Mutational analysis of an antibody Fv against a Niabella BON domain-containing protein

The target was a BON domain-containing protein from Niabella, possibly a single domain of it: MIAFAAFVFALPACKGKSDADIKKDVDTKLATNPDFSGLTSDVKDGAVTITGTVKDDATKTAVDPAVKEVKGVKSVINEATVPPPPPPRLLQQPTA

The starting Fv had these heavy (HC) and light (LC) chains, each numbered sequentially: VH: QVQLKESGPGLVAPSQSLSITCTVSGFSLTKYIVNWIRQPPGKGLEWLGMINRYGSTNYNSALKSRLSITKDNSKSQVFLKMNSLQTDDTARYYCARPDPGLKSPRLLAYWGQGTLVTVSA VL: DIQMTQTTSSLSASLGDRVTISCRASHDIGYLLNWYQQKPDGTLKLLIYYAYYLYSGVPSRFSGSGSGTDYSLTISNLEQEDVATYFCQQSYKKLATFGGGTKLEIK

Predicted structure:
């Protein structure tokens, strides 16, 4: 009697999170900081693209390390925009 | 000559699904995001969601369970589907696109004319 | 969620007037406040972005002001073509919300 030991060729489980799961966790991470509340994430093959607007350059710079803390993130493409400063108050119009 | 034009069913019965098509010209859906907004009669504007250049979506959380946004890049079409319609889903539905120079996905520089959808028995 | 409030729902003014339309946010939105014009036929266009900056092609008689939670749109030298409903919108959070609108009429 021959014992048949079948090596089931288990497909490697997609051990990593799906891009949808990474997006969910990135969005949760972004929600912990109110300064990131205007940011939108997109995930493709573990690369996270961040778009939207933040108040200042320091906030923009803080995005990358915050997103990189999320498991499954391979890279961060930071496309967040800092709006230009308000114009000088010298634009007050004269009145008759 | 950036143009967006919505095409929808006009009248839909309650509990059924809404399907609206946004046909775009003058730009590629592989490079630009598209937003959906609605306006009930006599009321303000409500953002519904968006689809980015890669096909990823974000939805208004209050409506997320009923919404689906998809697109066909080769046909220059974006599709809005909303399930389980109620009479308060009666609105003018718009698709809109940002200006890339402003780099804000919710800052809507280009709008379609809108299409009225009435939900009534 | 951020609520946007335009307490004046309609406003009547004469040609040549200066009018001011107010918008209040429930939270500080850091100048991420935008203004849209909706003509009577339903056509929408962007007027002002980031509270202060005129979008391309917008007449200079439109201006924006404000900070924090309180913002205003000013139309100087009112013209007939300015008959419209004006909406503020915050773009600070992912869920971009709009004010209820202010309808401007010429008497």
């Amino acid at each position: 009697m021959i014992a048949f030991a079948a090596f089931v060729f288990a497909l490697p489980a997609c051990k990593g999170k799906s891009d949808a799961d990474i997006k969910k966790d990135v969005d949760t991470k972004l929600a912990t900081n109110p300064d990131f509340s205007g940011l939108t994430s997109d995930v493709k093959d573990g690369a996270v693209t961040i778009t939207g607007t933040v108040k200042d350059d320091a906030t923009k710079t803080a995005v990358d390390p915050a997103v990189k803390e999320v498991k499954g993130v391979k890279s961060v493409i930071n496309e967040a925009t800092v709006p230009p400063p308000p114009p000088p108050r010298l634009l007050q119009q004269p009145t008759a | 000559q950036v143009q967006l034009k919505e095409s929808g069913p006009g009248l839909v019965a309650p509990s059924q699904s809404l399907s609206i098509t946004c046909t775009v010209s003058g730009f590629s859906l592989t490079k630009y995001i598209v937003n959906w907004i609605r306006q009930p009669p006599g009321k303000g504007l409500e953002w519904l969601g968006m689809i980015n250049r890669y096909g990823s979506t974000n939805y208004n959380s209050a409506l997320k369970s009923r919404l689906s946004i998809t697109k066909d890049n080769s046909k220059s079409q974006v599709f809005l589907k909303m399930n389980s319609l109620q009479t308060d889903d009666t609105a003018r539905y718009y698709c809109a696109r940002p200006d890339p120079g402003l780099k804000s996905p919710r800052l809507l520089a280009y709008w379609g004319q809108g299409t009225l959808v009435t939900v009534s028995a | 969620d951020i609520q946007m409030t335009q307490t004046t729902s309609s406003l009547s003014a004469s040609l040549g007037d200066r009018v001011t339309i107010s918008c209040r946010a429930s939270h500080d939105i850091g100048y991420l406040l935008n203004w849209y014009q909706q003509k009577p036929d339903g056509t929408l266009k962007l007027l002002i972005y980031y509270a202060y900056y005129l979008y391309s092609g917008v007449p200079s008689r439109f201006s924006g002001s404000g900070s924090g939670t309180d913002y205003s749109l000013t139309i100087s030298n009112l013209e007939q073509e300015d008959v419209a409903t004006y909406f503020c919108q915050q773009s600070y959070k992912k869920l971009a919300t709009f004010g209820g609108g202010t309808k401007l009429e010429i008497k």

All structures and binding outcomes described here came from prediction, and none was measured.

The first variant carried LC Y53D, in CDR-L2, and was predicted to bind more weakly than the starting design. LC Tyr53 had rested against target Pro84 and hydrogen-bonded to the backbone of target Pro85, whereas the aspartate variant could not be docked reliably. A short, charged side chain probably made a poor partner for this proline-rich stretch. The starting design remained the incumbent.

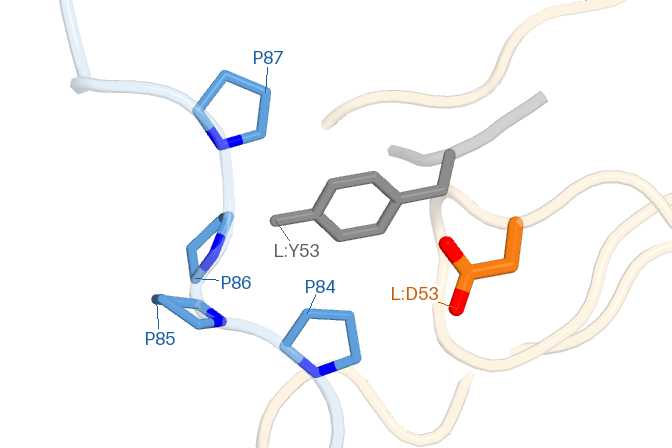
LC Y53D beside target Pro84 to Pro87, with the old side chain in gray, the new one in orange and target residues in blue. Each close-up shows one of several predicted models, with close polar atoms joined by dashes; the text goes by what most predictions agree on, which may be fewer bonds.

With HC S56H + LC G30Q, the binder's hold on the target was expected to loosen. HC Ser56, in CDR-H2, had hydrogen-bonded to target Asp42, while LC Gly30, in CDR-L1, had only grazed target Lys55. The variant's placement was uncertain, and it was discarded. Histidine may have been too bulky to reproduce the serine's bond, although either mutation could have been responsible.

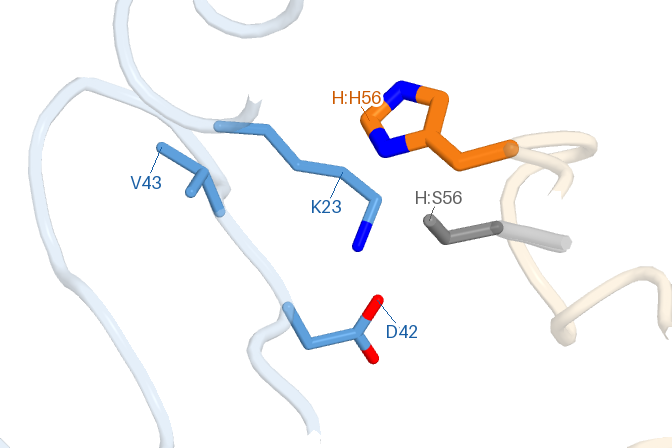
HC S56H near target Lys23, Asp42 and Val43.

With HC Y54F + LC L32F, the modeled association improved. HC Phe54, in CDR-H2, settled against target Asp42, which the tyrosine had merely brushed. In CDR-L1, LC Phe32 kept the leucine's contacts with target Thr53 and Pro83 and extended them to Val54 and Lys55. The broader ring plausibly covered more of this surface, but the gain belonged to the pair, which was carried into the new incumbent.

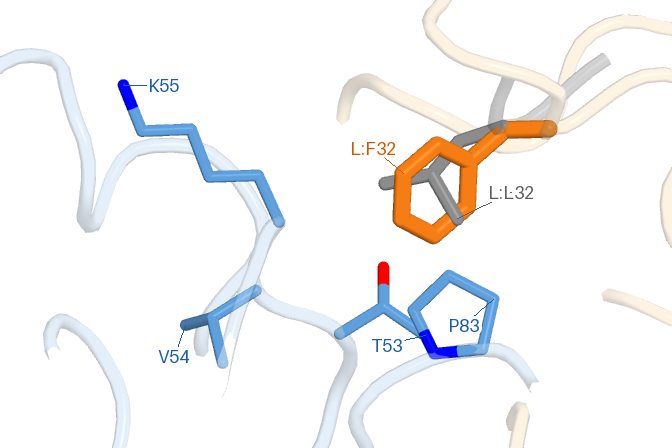
LC L32F among target Thr53, Val54, Lys55 and Pro83.

In silico, LC F32L + LC Y52H left affinity about the same. The restored LC Leu32 retained only target Pro83, while LC His52, in CDR-L2, preserved the tyrosine's contacts with target Pro86 and Pro87 and also reached Leu90. A loss at one site may have offset a gain at the other, or both effects may have been small. The incumbent was kept.

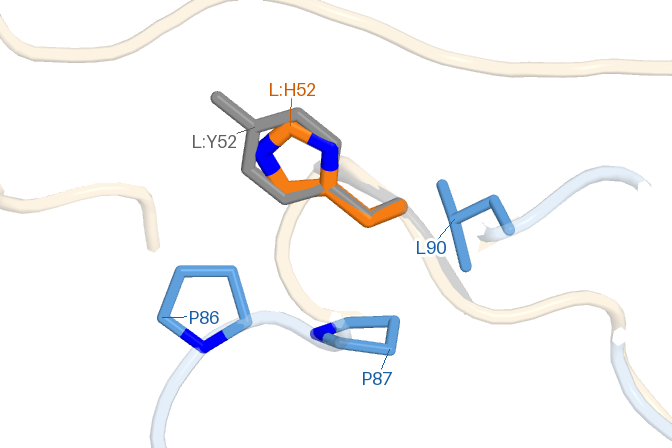
LC Y52H near target Pro86, Pro87 and Leu90, with the old binder superimposed on the new pose.

The modeling suggested that LC Y31F + LC Y52P greatly loosened binding, and the pair was dropped. LC Tyr31 had lain against target Pro86, and LC Tyr52 against Pro86 and Pro87, but the variant yielded no dependable complex. Phenylalanine removed only a hydroxyl, whereas proline removed an aromatic ring and constrained the backbone. Proline was therefore the likelier cause, though it was not tested alone.

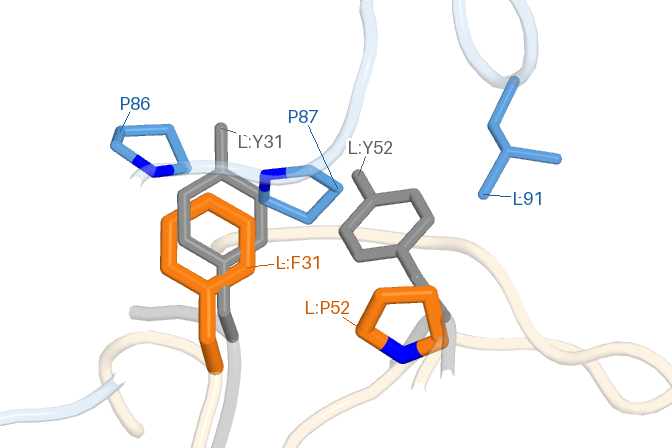
LC Y31F + LC Y52P near target Pro86, Pro87 and Leu91.

For HC F54Y + LC Y50D, the computed verdict was an impaired binder, and the incumbent stood. HC Phe54 had contacted target Asp42, and LC Tyr50, in CDR-L2, had covered target Pro83 and Pro84. The new contacts could not be established with confidence. The variant both undid part of an earlier gain and put a carboxylate where nonpolar proline rings had been met, and either change might have been costly.

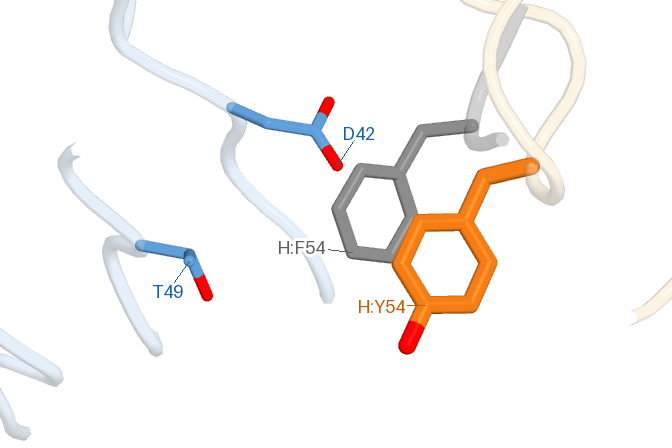
HC F54Y near target Asp42 and Thr49.

When LC Y50Q + LC Y52F was present, the predicted hold weakened. LC Phe52 still met target Pro86 and Pro87, but LC Gln50 only skimmed target Thr81 to Pro84, suggesting that a flexible amide could not replace the ring. The heavy chain also lost the salt bridge from HC Arg53 to target Glu79 and the hydrogen bonds from HC Ser56 to target Asp42 and from HC Lys103 to target Thr81. New contacts from HC Phe54 to target Lys44 and HC Ser56 to target Lys23 evidently did not compensate, and the variant was set aside.

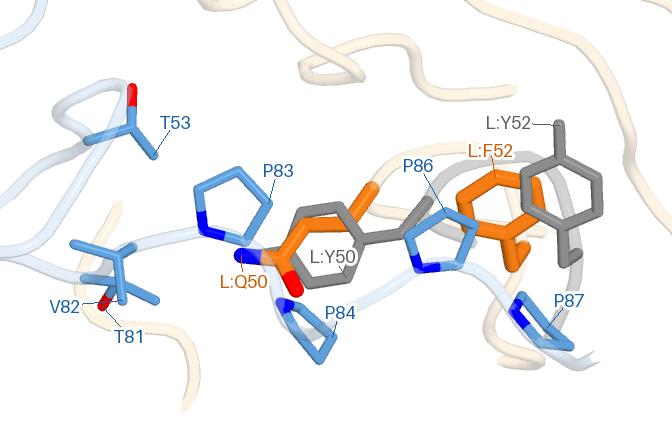
LC Y50Q + LC Y52F near target Thr81 to Pro84, Pro86 and Pro87.

With HC S56N + LC Y53L, association seemed to deteriorate in the model. HC Asn56 bonded to the backbone of target Val43 in place of Asp42. LC Leu53 made only slight contact with target Pro84 and could not supply the bond to the Pro85 backbone, which LC Tyr52 took over. HC Asn52 and HC Phe54 gained contacts with target Asp42 and Lys44, respectively, yet the rearranged interface appeared to be a poorer substitute and was not retained.

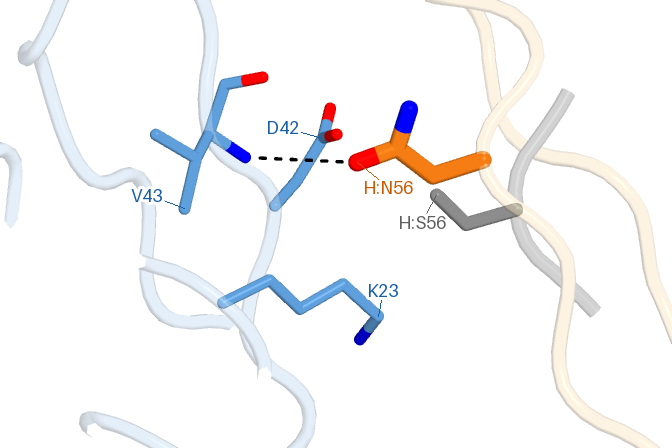
HC S56N near target Lys23, Asp42 and Val43.

LC Y53N was calculated to lower affinity and was rejected. The tyrosine's contacts with target Pro84 and Pro85 gave way to an unresolved binding mode. Because asparagine is neutral, charge alone was unlikely to explain the earlier aspartate result, and the missing ring and reach offered a common explanation.

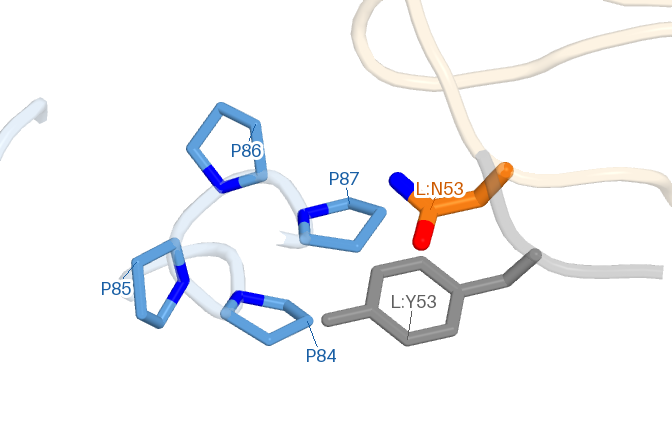
LC Y53N beside target Pro84 to Pro87.

The prediction for HC R53E + LC Y92S was much weaker binding than the incumbent's, and neither mutation was kept. HC Arg53, in CDR-H2, had formed a salt bridge with target Glu79, while LC Tyr92, in CDR-L3, had lightly contacted target Gly38 and Thr53. No trustworthy complex emerged. Charge reversal presumably turned attraction into repulsion, although removing the tyrosine ring may also have contributed.

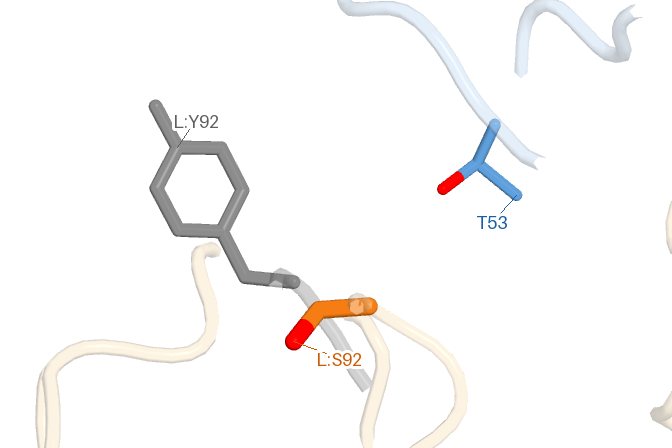
LC Y92S near target Thr53.

HC L102I, in CDR-H3, was judged computationally to be a greatly improved binder and became the incumbent. The leucine had made no consistent target contact, and the isoleucine only brushed target Thr81, so the contacts did not explain the gain. Conceivably, the β-branched side chain steadied the loop next to HC Lys103.

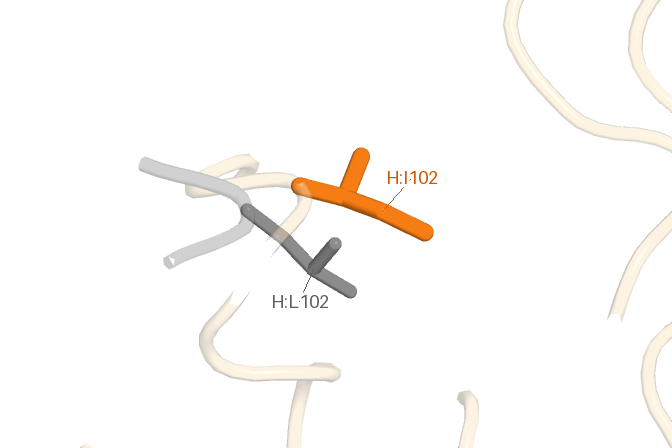
HC L102I, with no target residue close enough to be drawn.

With LC D28Y + LC Y53W, the hold was expected to slacken. LC Trp53 preserved the tyrosine's contacts with target Pro84 and Pro87 and its bond to the Pro85 backbone, and it also lay against Pro85. In CDR-L1, however, LC Asp28 had formed a salt bridge with target Lys55, whereas LC Tyr28 found no stable partner, and LC Tyr92 lost contact with the same lysine. Disengagement from target Lys55 may have explained the decline, but a cost from tryptophan could not be excluded. The pair was discarded.

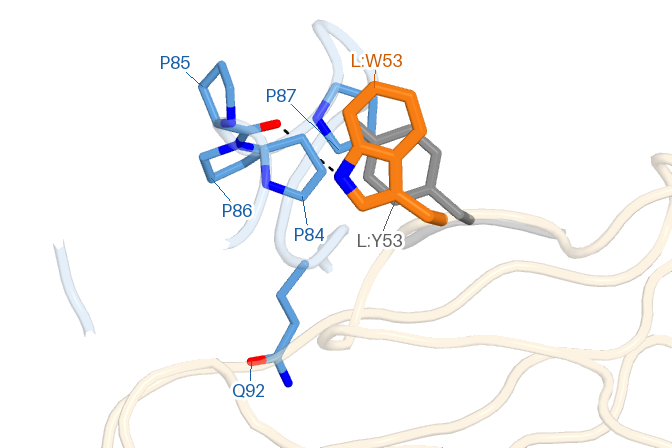
LC Y53W near target Pro84 to Pro87 and Gln92.

With LC Y53S, the computed association declined, and the tyrosine was kept. Serine made no lasting contact where tyrosine had engaged target Pro84, Pro85 and Pro87. A hydroxyl was apparently insufficient without the ring that carried it out to the target.

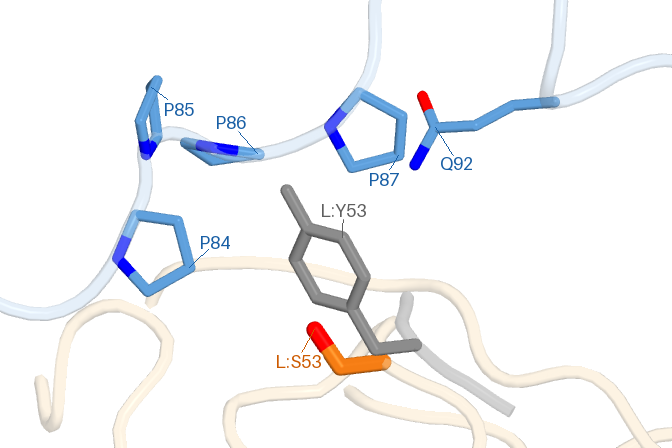
LC Y53S near target Pro84 to Pro87 and Gln92.

In silico, LC I29V + LC Y50G reduced affinity, leaving the incumbent unchanged. In CDR-L1, LC Val29 lost the isoleucine's marginal contact with target Lys55. LC Gly50 scarcely reached target Pro84, where tyrosine had covered both Pro83 and Pro84. LC Phe32 gained contact with target Val82, and LC Tyr53 with target Pro85, but these apparently did not make up for the deleted ring and shortened side chain.

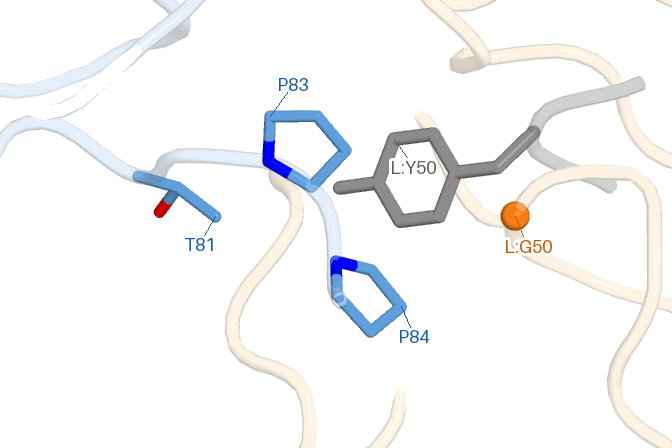
LC Y50G near target Thr81, Pro83 and Pro84.

The modeled complex suggested that LC G30Y + LC A96S tightened binding, and both mutations were adopted. LC Gly30 had only grazed target Lys55 and Pro83, whereas LC Tyr30 lay against Lys55, an arrangement suited to an aromatic ring and the long lysine side chain. LC Tyr92 gained contact with target Val54, while the salt bridge from LC Asp28 to target Lys55 disappeared and was thus dispensable in this setting. LC residue 96, in CDR-L3, made no consistent target contact as alanine or serine. This pointed to LC Tyr30 as the source of the gain without isolating it.

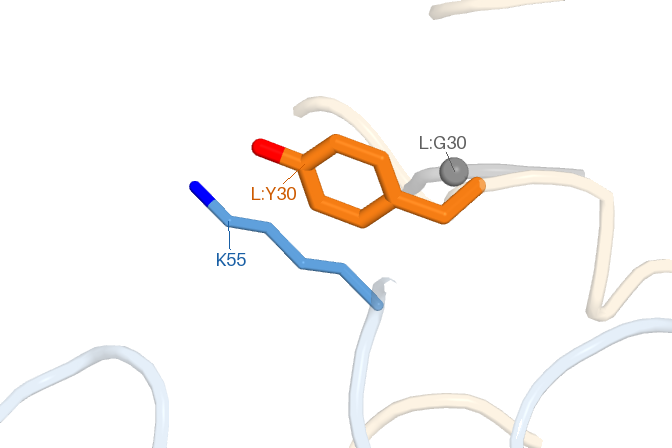
LC G30Y beside target Lys55.

This variant was the best overall, combining HC Y54F + HC L102I + LC G30Y + LC L32F + LC A96S. It had a confidently modeled interface and was predicted to bind far better than the starting design: VH: QVQLKESGPGLVAPSQSLSITCTVSGFSLTKYIVNWIRQPPGKGLEWLGMINRFGSTNYNSALKSRLSITKDNSKSQVFLKMNSLQTDDTARYYCARPDPGIKSPRLLAYWGQGTLVTVSA VL: DIQMTQTTSSLSASLGDRVTISCRASHDIYYFLNWYQQKPDGTLKLLIYYAYYLYSGVPSRFSGSGSGTDYSLTISNLEQEDVATYFCQQSYKKLSTFGGGTKLEIK

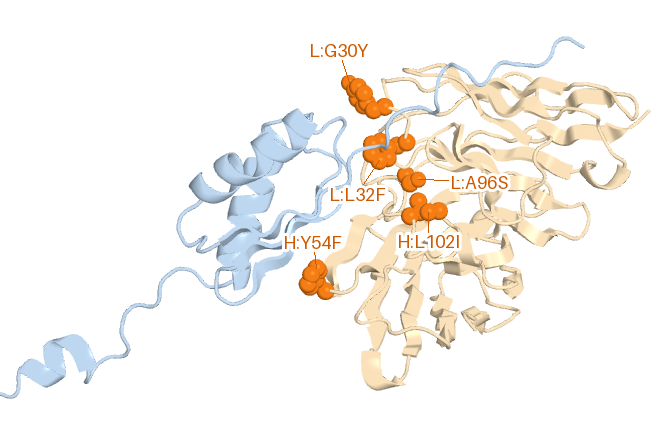
The final complex, with the target in pale blue, the binder in pale orange and the side chains that differ from the start as orange spheres.

Taken together, the predictions favored aromatic side chains along the target's Pro83 to Pro87 stretch, supplied by LC Tyr31, Tyr50, Tyr52 and Tyr53. The evidence was clearest for LC Tyr53, which combined ring contact with a backbone hydrogen bond, while LC position 52 accommodated histidine in one paired variant. Rings were also favored around target Thr53 to Lys55, where LC Tyr30, Phe32 and Tyr92 sat. On the heavy chain, the preferred arrangement had HC Arg53 opposite target Glu79, HC Asn52 and Ser56 bonding to target Asp42 with HC Phe54 alongside, and isoleucine at HC position 102, next to the backbone bond from HC Lys103 to target Thr81. The predictions argued against small or acidic replacements for the proline-facing tyrosines and, on the evidence of paired mutations only, against proline at LC position 52, larger residues at HC position 56 and a negative charge facing target Glu79.